Tuning an antibody against human neuferricin

The target is the cytochrome b5 heme-binding domain of human neuferricin. The site is a patch of helices and loops where aromatic side chains lie among polar and charged ones, and the binder is an antibody Fv. All structures and binding effects described here are computed rather than measured.

Target sequence: FRLFIPEELSRYRGGPGDPGLYLALLGRVYDVSSGRRHYEPGSHYSGFAGRDASRAFVTGDCSEAGLVDDVSDLSAAEMLTLHNWLSFYEKNYVCVGRVT

Starting antibody: VH: QVQLQQSGPRLVRPSQTLSLTCAISGDSVTSDNVAWSWIRQSPSRGLEWLGRTYYQSRWTNYYAVSVKSRITVNPDTSRNQFTLQLNSVTPEDTALYYCARERIDLPFAFYLDYWGQGTLVTVSS VL: QSALTQPASVSGSPGQSITISCTGTSSEKVLIMAVSWYQQHPDKAPKVLLYDVNERPSGVSSRFSGSKSGNTASLTISGLQAEDQADYHCSSITSNFLMVFGGGTKLTVL

The two are predicted to dock like this:
């Protein structure tokens, strides 16, 4: 179980020479290497790799501006959906740390 | 080429268990990033997704609320197939049943890209 | 009653464009960005046309396109052809990742 600063996490994009393929959701870092096809370089959702893009999980905005962790203005219903995503990732991937 | 071949009885009596099998060729029931799903179709309710089984380090099942108390979807890795069991059927369970491969490309792609041929199941005395 | 609402029927003439709507209801939260569309001809299994609102699988004609606005996803068929006469179904997932279908739309080509 590790603590990641955002710069360190950004190295885990699943490309050549990268130390792994991780993403964060609500500050929790998951090893998503078993779902590599979703997040590897060149894939449709590669923008989620190596970052906490929590906001995009409920907005669907996968531009650089939308792939951010700011959830401060989300509704209660949107936050519930985000916690359901967190539960989904917890069931399907190993939590390896937290963003600090 | 992925193909899904269904088998199972076409007539089931009320209160019995409906059991259907879907054999997979051209893919594996344990393939990454896919789930194996059952759908039914009736004139009164249209298409109705029933549930899926999904493998990622372990098997996880998701079931539609309307049938959750009666349904089981089971993978069979040794035969490369998956099954539907629906307990305590009534005539309202009469439908055309499909198995399908559910493509899951997280976070937003959930779609059924290969379908079985369909099995019309009648529930009556 | 369904978490997704579609019109029961639409019609158009050959060469026209038509649009079919798929609207999420407030009674059950669906992820409108995850809408898929299926075409179903009589006595056939459905065939996926679009996923993620507007993504087209390999082999699907560019005459089929998708969009979303608010809590509504739309399928547009341009250059309508006789063989487009079929049933069209939308699907999405709930916030608990259960797939749901709309009630379906019968397209008649006049």
């Amino acid at each position: 179980f590790r603590l990641f600063i955002p710069e360190e996490l950004s190295r885990y994009r699943g490309g050549p020479g990268d130390p792994g393929l991780y993403l964060a959701l609500l500050g929790r870092v998951y090893d998503v290497s078993s779902g590599r096809r979703h997040y590897e370089p060149g894939s449709h959702y590669s923008g989620f790799a190596g970052r906490d893009a929590s906001r995009a999980f409920v907005t669907g905005d996968c531009s650089e501006a939308g792939l951010v962790d700011d959830v401060s203005d989300l509704s209660a219903a949107e936050m519930l959906t985000l916690h359901n995503w967190l539960s989904f990732y917890e069931k399907n991937y190993v939590c390896v740390g937290r963003v600090t | 080429q992925v193909q899904l071949q269904q088998s199972g009885p076409r007539l089931v009596r009320p209160s019995q268990t409906l059991s259907l099998t879907c054999a997979i060729s051209g893919d594996s029931v344990t393939s990454d990033n896919v789930a194996w799903s059952w759908i039914r179709q009736s004139p009164s309710r249209g298409l109705e997704w029933l549930g899926r089984t999904y493998y990622q380090s372990r098997w996880t099942n998701y079931y539609a609320v309307s049938v959750k108390s009666r349904i089981t979807v089971n993978p069979d890795t040794s035969r490369n197939q998956f099954t539907l069991q629906l307990n305590s059927v009534t005539p309202e369970d009469t439908a055309l049943y499909y198995c399908a491969r559910e493509r899951i490309d997280l976070p937003f792609a959930f779609y059924l890209d290969y379908w079985g041929q369909g099995t019309l199941v009648t529930v009556s005395s | 009653q369904s978490a997704l609402t579609q019109p029961a029927s639409v019609s158009g003439s050959p060469g026209q464009s038509i649009t079919i709507s798929c609207t999420g209801t407030s009674s059950e939260k669906v992820l409108i960005m995850a809408v898929s569309w299926y075409q179903q001809h009589p006595d056939k299994a459905p065939k996926v046309l679009l996923y993620d609102v507007n993504e087209r699988p390999s082999g699907v004609s560019s005459r089929f396109s998708g969009s979303k606005s608010g809590n509504t996803a739309s399928l547009t068929i341009s250059g309508l052809q006789a063989e487009d006469q079929a049933d069209y179904h939308c699907s999405s997932i709930t916030s608990n990742f259960l797939m749901v279908f709309g009630g379906g739309t019968k397209l008649t080509v006049l």

Antibody residues carry the prefix H: for the heavy chain or L: for the light chain, and target residues have none. Numbering runs sequentially along each chain. Each variant is built on and compared with the reference, the best design so far.

What happens with T to Q at position H:60, L to I at H:106, P to I at H:107 and E to Q at L:55? The variant ranks about level, so the starting design stays. In CDR-H3, both isoleucines lie against target aromatics, including Y45, but neither keeps its predecessor's contact with W85. L:Q55 adds a hydrogen bond to H44, so gains and losses may cancel.

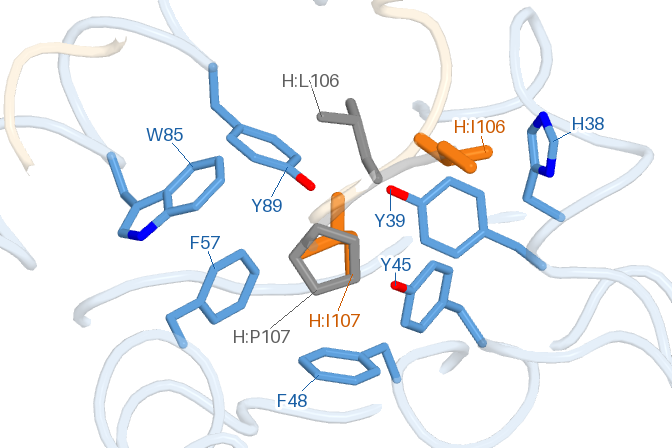
Isoleucines at H:106 and H:107 near H38, Y45 and W85, with old side chains gray, new ones orange and target residues blue. Dashes in these pictures mark polar contacts in a single prediction; the text goes by what most predictions agree on, which may be fewer bonds.

How about M to N at position L:33, in CDR-L1? Computed binding goes down. Methionine rests against G60, whereas asparagine hydrogen-bonds to the V58 backbone. CDR-L3 also loses contacts with T81 and N84, which may outweigh the new bond.

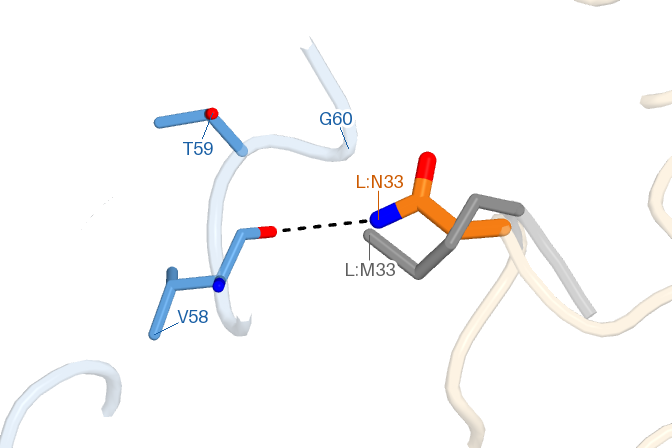
M to N at L:33, beside V58, T59 and G60.

What does I to N at position H:104 do in CDR-H3? It ranks lower. The backbone hydrogen bond to H38 disappears, and asparagine only grazes F88. Nearby H:P107 leaves Y45 and F48, suggesting a less well seated loop.

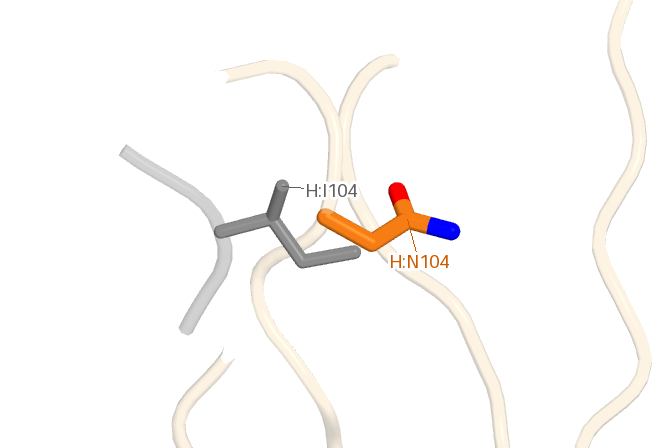
I to N at H:104, shown without target residues.

And R to Y at position H:58, in CDR-H2? This variant ranks higher and becomes the reference. Both side chains merely brush K91, so the benefit may come from removing a positive charge near that lysine. Neighbors H:Y54 and H:Q56 also gain hydrogen bonds to N92.

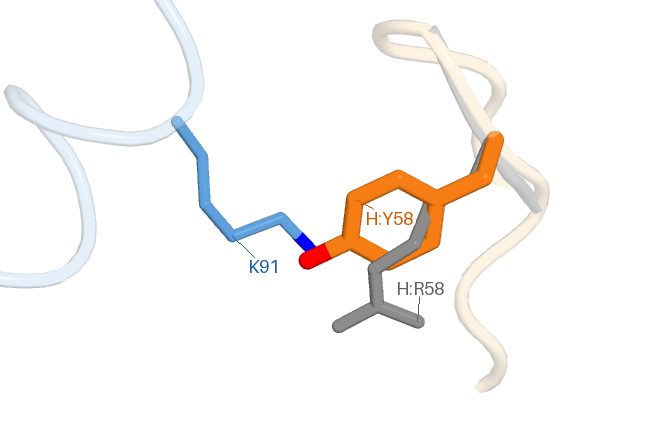
R to Y at H:58 near K91, with the old binder laid onto the new pose.

What follows from Y to D at position H:58, P to F at H:107, K to F at L:29 and E to L at L:55? Computed binding drops. H:F107 reaches F48 and Y89 but gives up W85, and L:F29 meets A77. H:D58 has no lasting contact, while hydrogen bonds from L:55 to H44 and from CDR-H2 to N92 vanish. The added packing apparently cannot cover these losses.

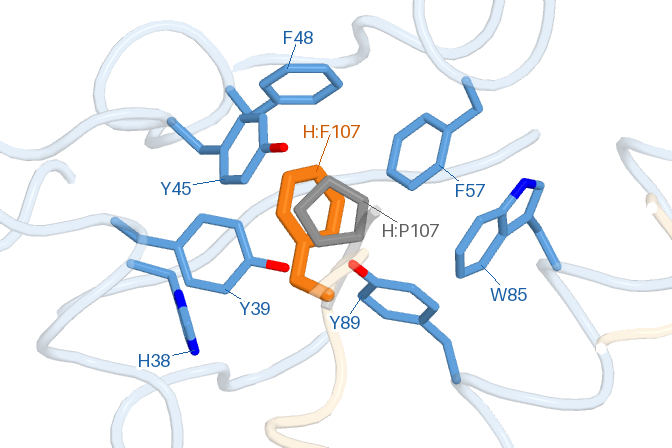
P to F at H:107, among Y39, Y45, F48, F57, W85 and Y89.

What about Q to L at position H:56, T to L at H:60, P to Y at H:107 and F to L at H:110? The combination ranks lower. The antibody shifts, and H:Y107 hydrogen-bonds to the backbone of A56, F57 and V58. However, the leucine side chains cannot replace the bonds from H:Q56 to N92 and H:T60 to K91, and H:110 loses F88.

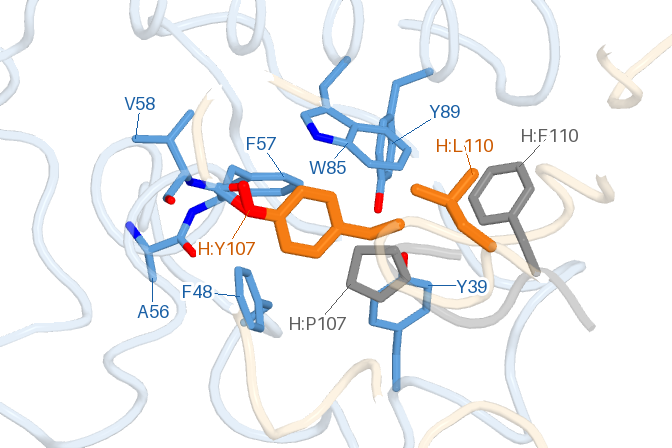
P to Y at H:107 and F to L at H:110, with F48, A56, F57, V58 and W85.

How does the design respond to Y to L at position H:54, D to S at H:105, F to I at H:108 and E to I at L:55? Computed binding falls sharply. H:F108 lies against Y45, F48, F57 and W85, of which the smaller isoleucine keeps only Y45. The H:105 salt bridge to R37 becomes a hydrogen bond, H:54 loses its bond to N92, and L:55 lets go of H44.

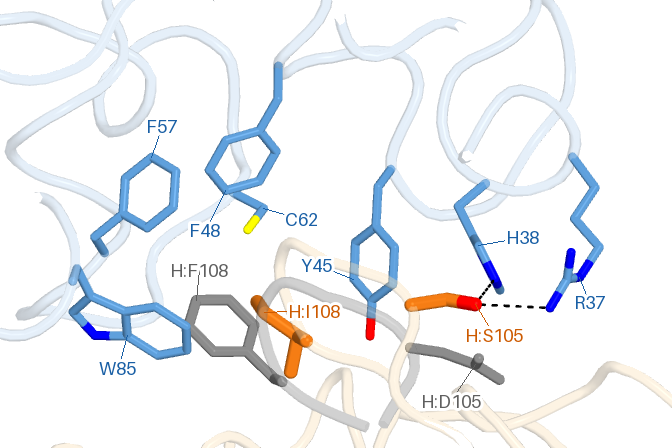
F to I at H:108 and D to S at H:105, with R37, H38, Y45, F48, F57 and W85.

What does D to S at position H:105 do alone? It also ranks far lower. Aspartate pairs with R37 and rests against H38, and neutral serine cannot supply that charge pairing. The salt bridge may anchor this arrangement, but the variant's placement is too uncertain to read new contacts from.

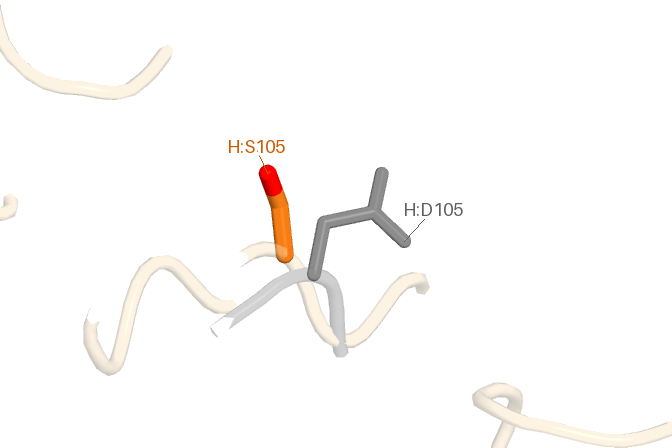
D to S at H:105, with the old binder laid onto the new pose and no target residues drawn.

What if the next residue changes, L to G at position H:106? Computed binding is essentially unchanged, and the reference stays. Leucine contacts F88, Y89 and N92, while glycine just skims H38, Y39 and Y45. The leucine's packing therefore seems dispensable, or is offset by new contacts elsewhere.

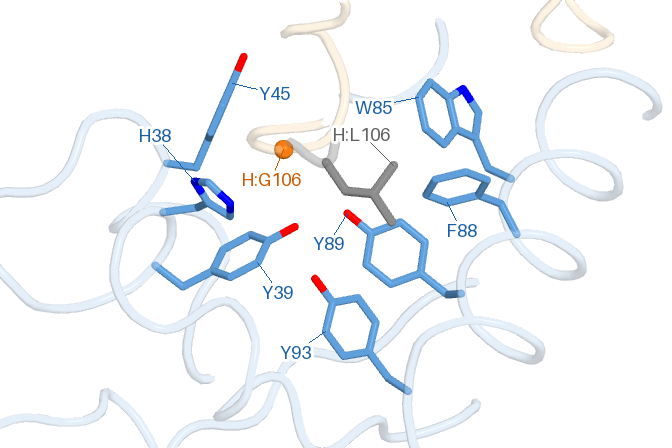
L to G at H:106, with H38, Y39, Y45, F88 and Y89.

Where does L to G at position H:106 land alongside Q to G at H:56, Y to K at H:58 and R to D at H:103? Below the reference. H:D103 turns a like-charge encounter with R37 into a salt bridge, but H:D105 loses its own bridge to that arginine. Both glycines make only faint contact, and H:K58 restores a positive charge without finding a partner.

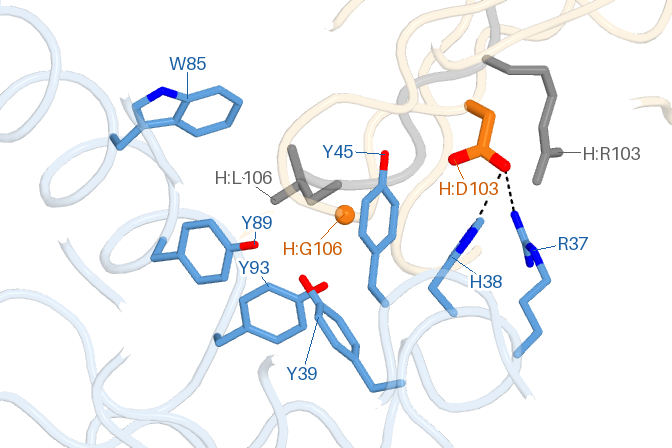
L to G at H:106 and R to D at H:103, with R37, H38, Y45 and W85.

What comes of Q to N at position H:56, F to L at H:108, N to G at L:96 and F to M at L:97? The variant ranks far lower. In a shifted pose, H:L108 keeps Y45 and W85 but misses F48 and F57. L:G96 loses the hydrogen bond to N84, H:N56 bonds to the K91 backbone instead of N92, and L:M97 retains its neighbors. Losing two aromatic rings may matter, though no mutation is isolated here.

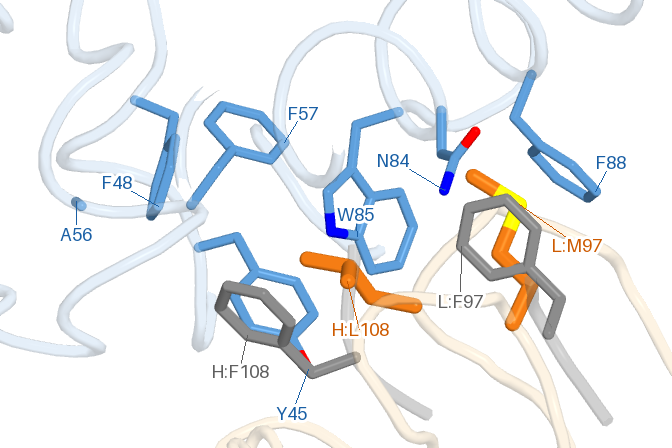
F to L at H:108 and F to M at L:97, with Y45, F48, F57, N84, W85 and F88.

How does a lone charge reversal fare, R to E at position H:103? Computed binding goes down. Glutamate replaces the likely repulsion from R37 with a salt bridge, which by itself should help. The cost may lie elsewhere, since H:Y54 and H:I104 leave F88 and H:Q56 loses its bond to N92.

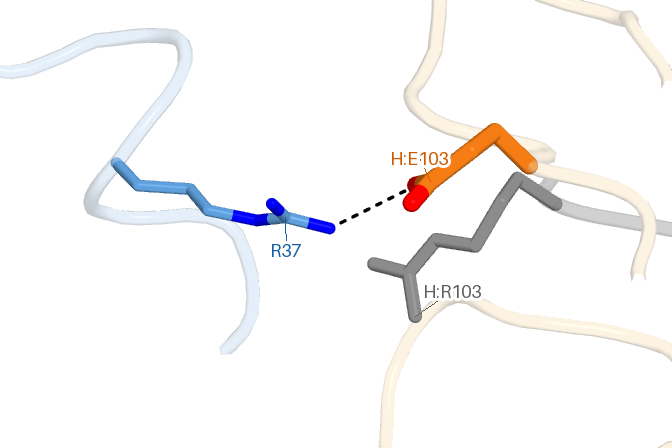
R to E at H:103, beside R37.

What about Q to S at position H:56, L to G at H:106, Y to A at H:111 and M to F at L:33? Together they rank far lower. H:S56 trades N92 for bonds to K91, glycine sheds the leucine's packing, and L:F33 sits on T59 and G60 as methionine does. These contacts do not explain so large a drop. Neither residue at H:111 holds the target, though the tyrosine might support the antibody's own structure.

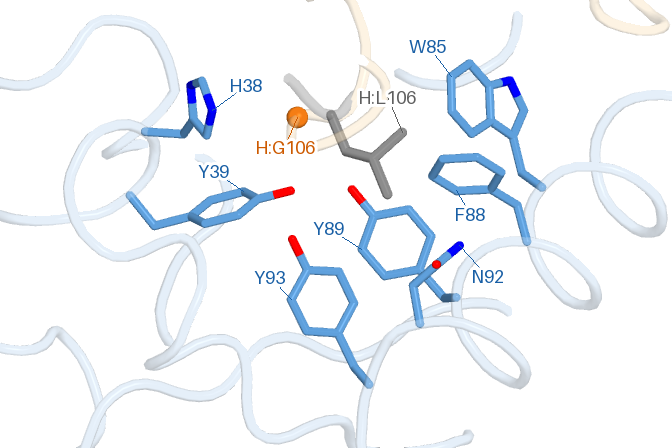
L to G at H:106, with H38, F88, Y89 and N92.

What is the effect of F to M at position L:97 by itself? It ranks lower. In CDR-L3, both residues touch N84, W85 and F88, but flexible methionine may fit that surface less snugly than a flat ring. The heavy chain also loses contacts with F88, Y89 and N92.

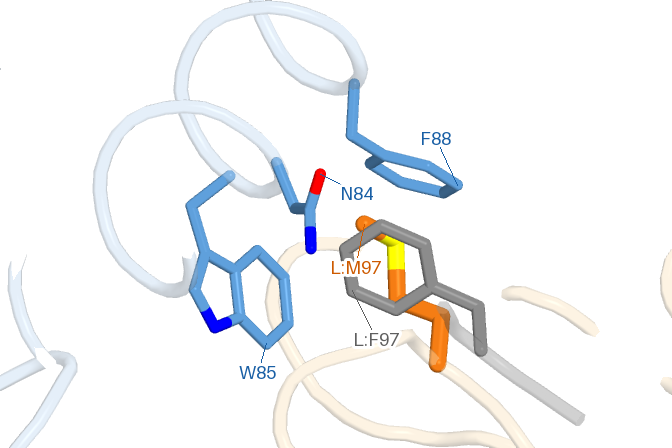
F to M at L:97, against N84, W85 and F88.

What happens with T to I at position H:60, L to G at H:106, N to D at L:54 and F to N at L:97? Computed binding goes up sharply, making this the new reference. The antibody changes pose. H:I60 packs against N84 in place of threonine's bond to K91, and L:D54 gains a hydrogen bond to H44. L:N97 hydrogen-bonds to W85 and touches T81, replacing the ring's packing, while H:D32 forms a salt bridge with K91.

H:G106 gives up F88, Y89 and N92 and only grazes Y45 and W85. Neutral on its own earlier, it may make room for this rearrangement, but the credit belongs to the set.

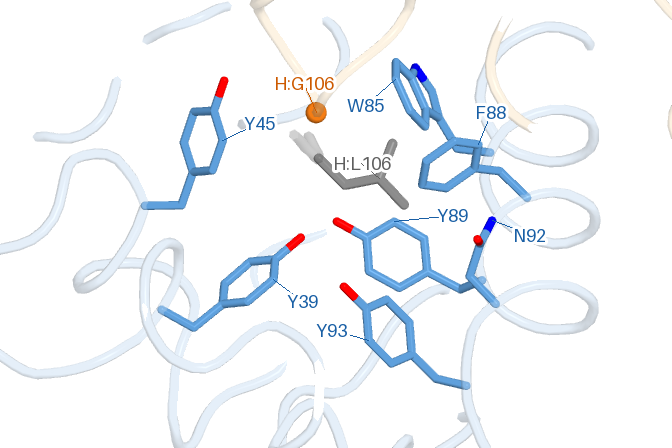
L to G at H:106, with Y45, W85, F88, Y89 and N92.

How much does D to S at position L:54 matter in CDR-L2? The ranking hardly moves, and aspartate stays. Serine gives up the hydrogen bond to H44 for a glancing contact, suggesting that this bond contributes little to the preceding gain.

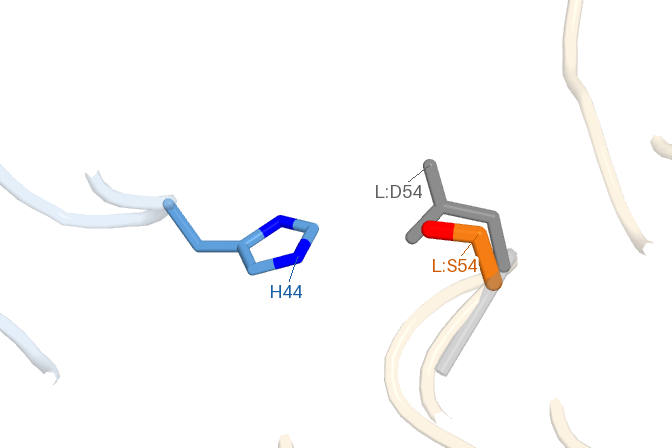
D to S at L:54, beside H44.

What results from Y to N at position H:58, G to M at H:106, D to L at L:54 and N to R at L:96? Computed binding goes down steeply. H:M106 gains packing with H38, Y39 and Y45, but L:R96 keeps only A77, losing asparagine's hydrogen bonds to E78 and T81. L:L54 loses the H44 bond, and H:N58 loses light contact with N84 and S87. Extra bulk at H:106 or L:96 may strain the fit.

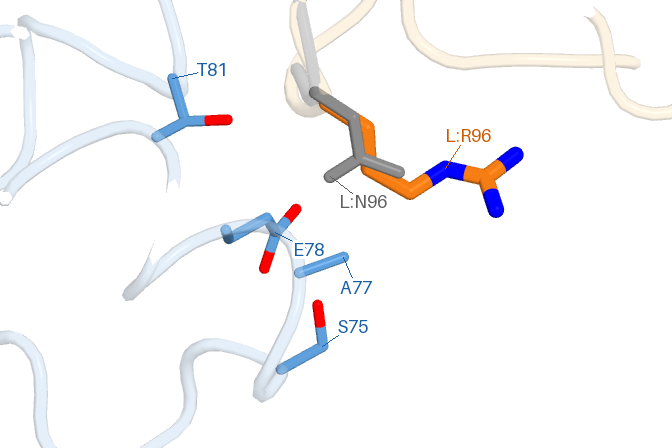
N to R at L:96, with S75, A77, E78 and T81.

And M to N at position L:33, on the current reference? It ranks higher and is kept. Methionine lies against G60 and C62, while asparagine stays on G60 and hydrogen-bonds to its backbone. In the starting design, the same mutation bonds to V58 and ranks lower, so its value probably depends on where the pose places the amide.

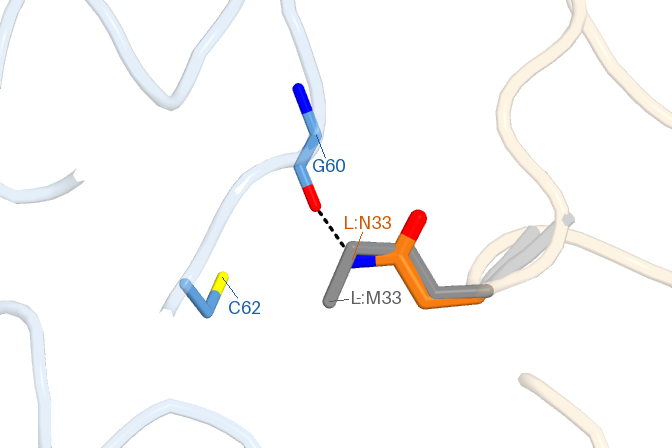
M to N at L:33, beside G60 and C62.

This variant is the best overall, ranking far above the start with a confidently predicted interface. It carries R to Y at H:58, T to I at H:60, L to G at H:106, M to N at L:33, N to D at L:54 and F to N at L:97.

Final antibody: VH: QVQLQQSGPRLVRPSQTLSLTCAISGDSVTSDNVAWSWIRQSPSRGLEWLGRTYYQSYWINYYAVSVKSRITVNPDTSRNQFTLQLNSVTPEDTALYYCARERIDGPFAFYLDYWGQGTLVTVSS VL: QSALTQPASVSGSPGQSITISCTGTSSEKVLINAVSWYQQHPDKAPKVLLYDVDERPSGVSSRFSGSKSGNTASLTISGLQAEDQADYHCSSITSNNLMVFGGGTKLTVL

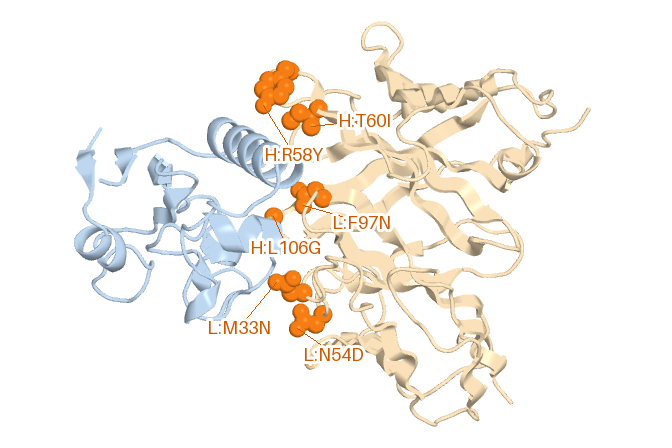
The whole final complex, with the target pale blue, the binder pale orange and side chains that differ from the start as orange spheres.

The predictions favor a hydrophobic CDR-H3 set against the target's aromatics: H:P107 on Y45, F48 and F57, H:F108 on Y45 and F48, and H:I104 and H:F110 on W85. They favor keeping aspartate at H:105, tyrosine over arginine at H:58 and, as part of the final combination, glycine at H:106 with isoleucine at H:60.

Around that core, they favor well-placed polar groups. Asparagines at L:33, L:96 and L:97 bond to G60, T81 and W85, H:Q56 bonds to N84 and S87, and acidic CDR-L2 residues meet H44 and Y45, though L:54 tolerates serine. Salt bridges join H:D32 to K91 and L:K29 to E78.

The predictions argue against asparagine at H:104, serine at H:105, methionine at L:97 and an acidic residue at H:103, despite its salt bridge. Smaller side chains at H:108 and aromatic ones at H:107 also look unfavorable, although they appear only alongside other mutations. These preferences can depend on the pose, so a rejected mutation deserves another look once the antibody moves.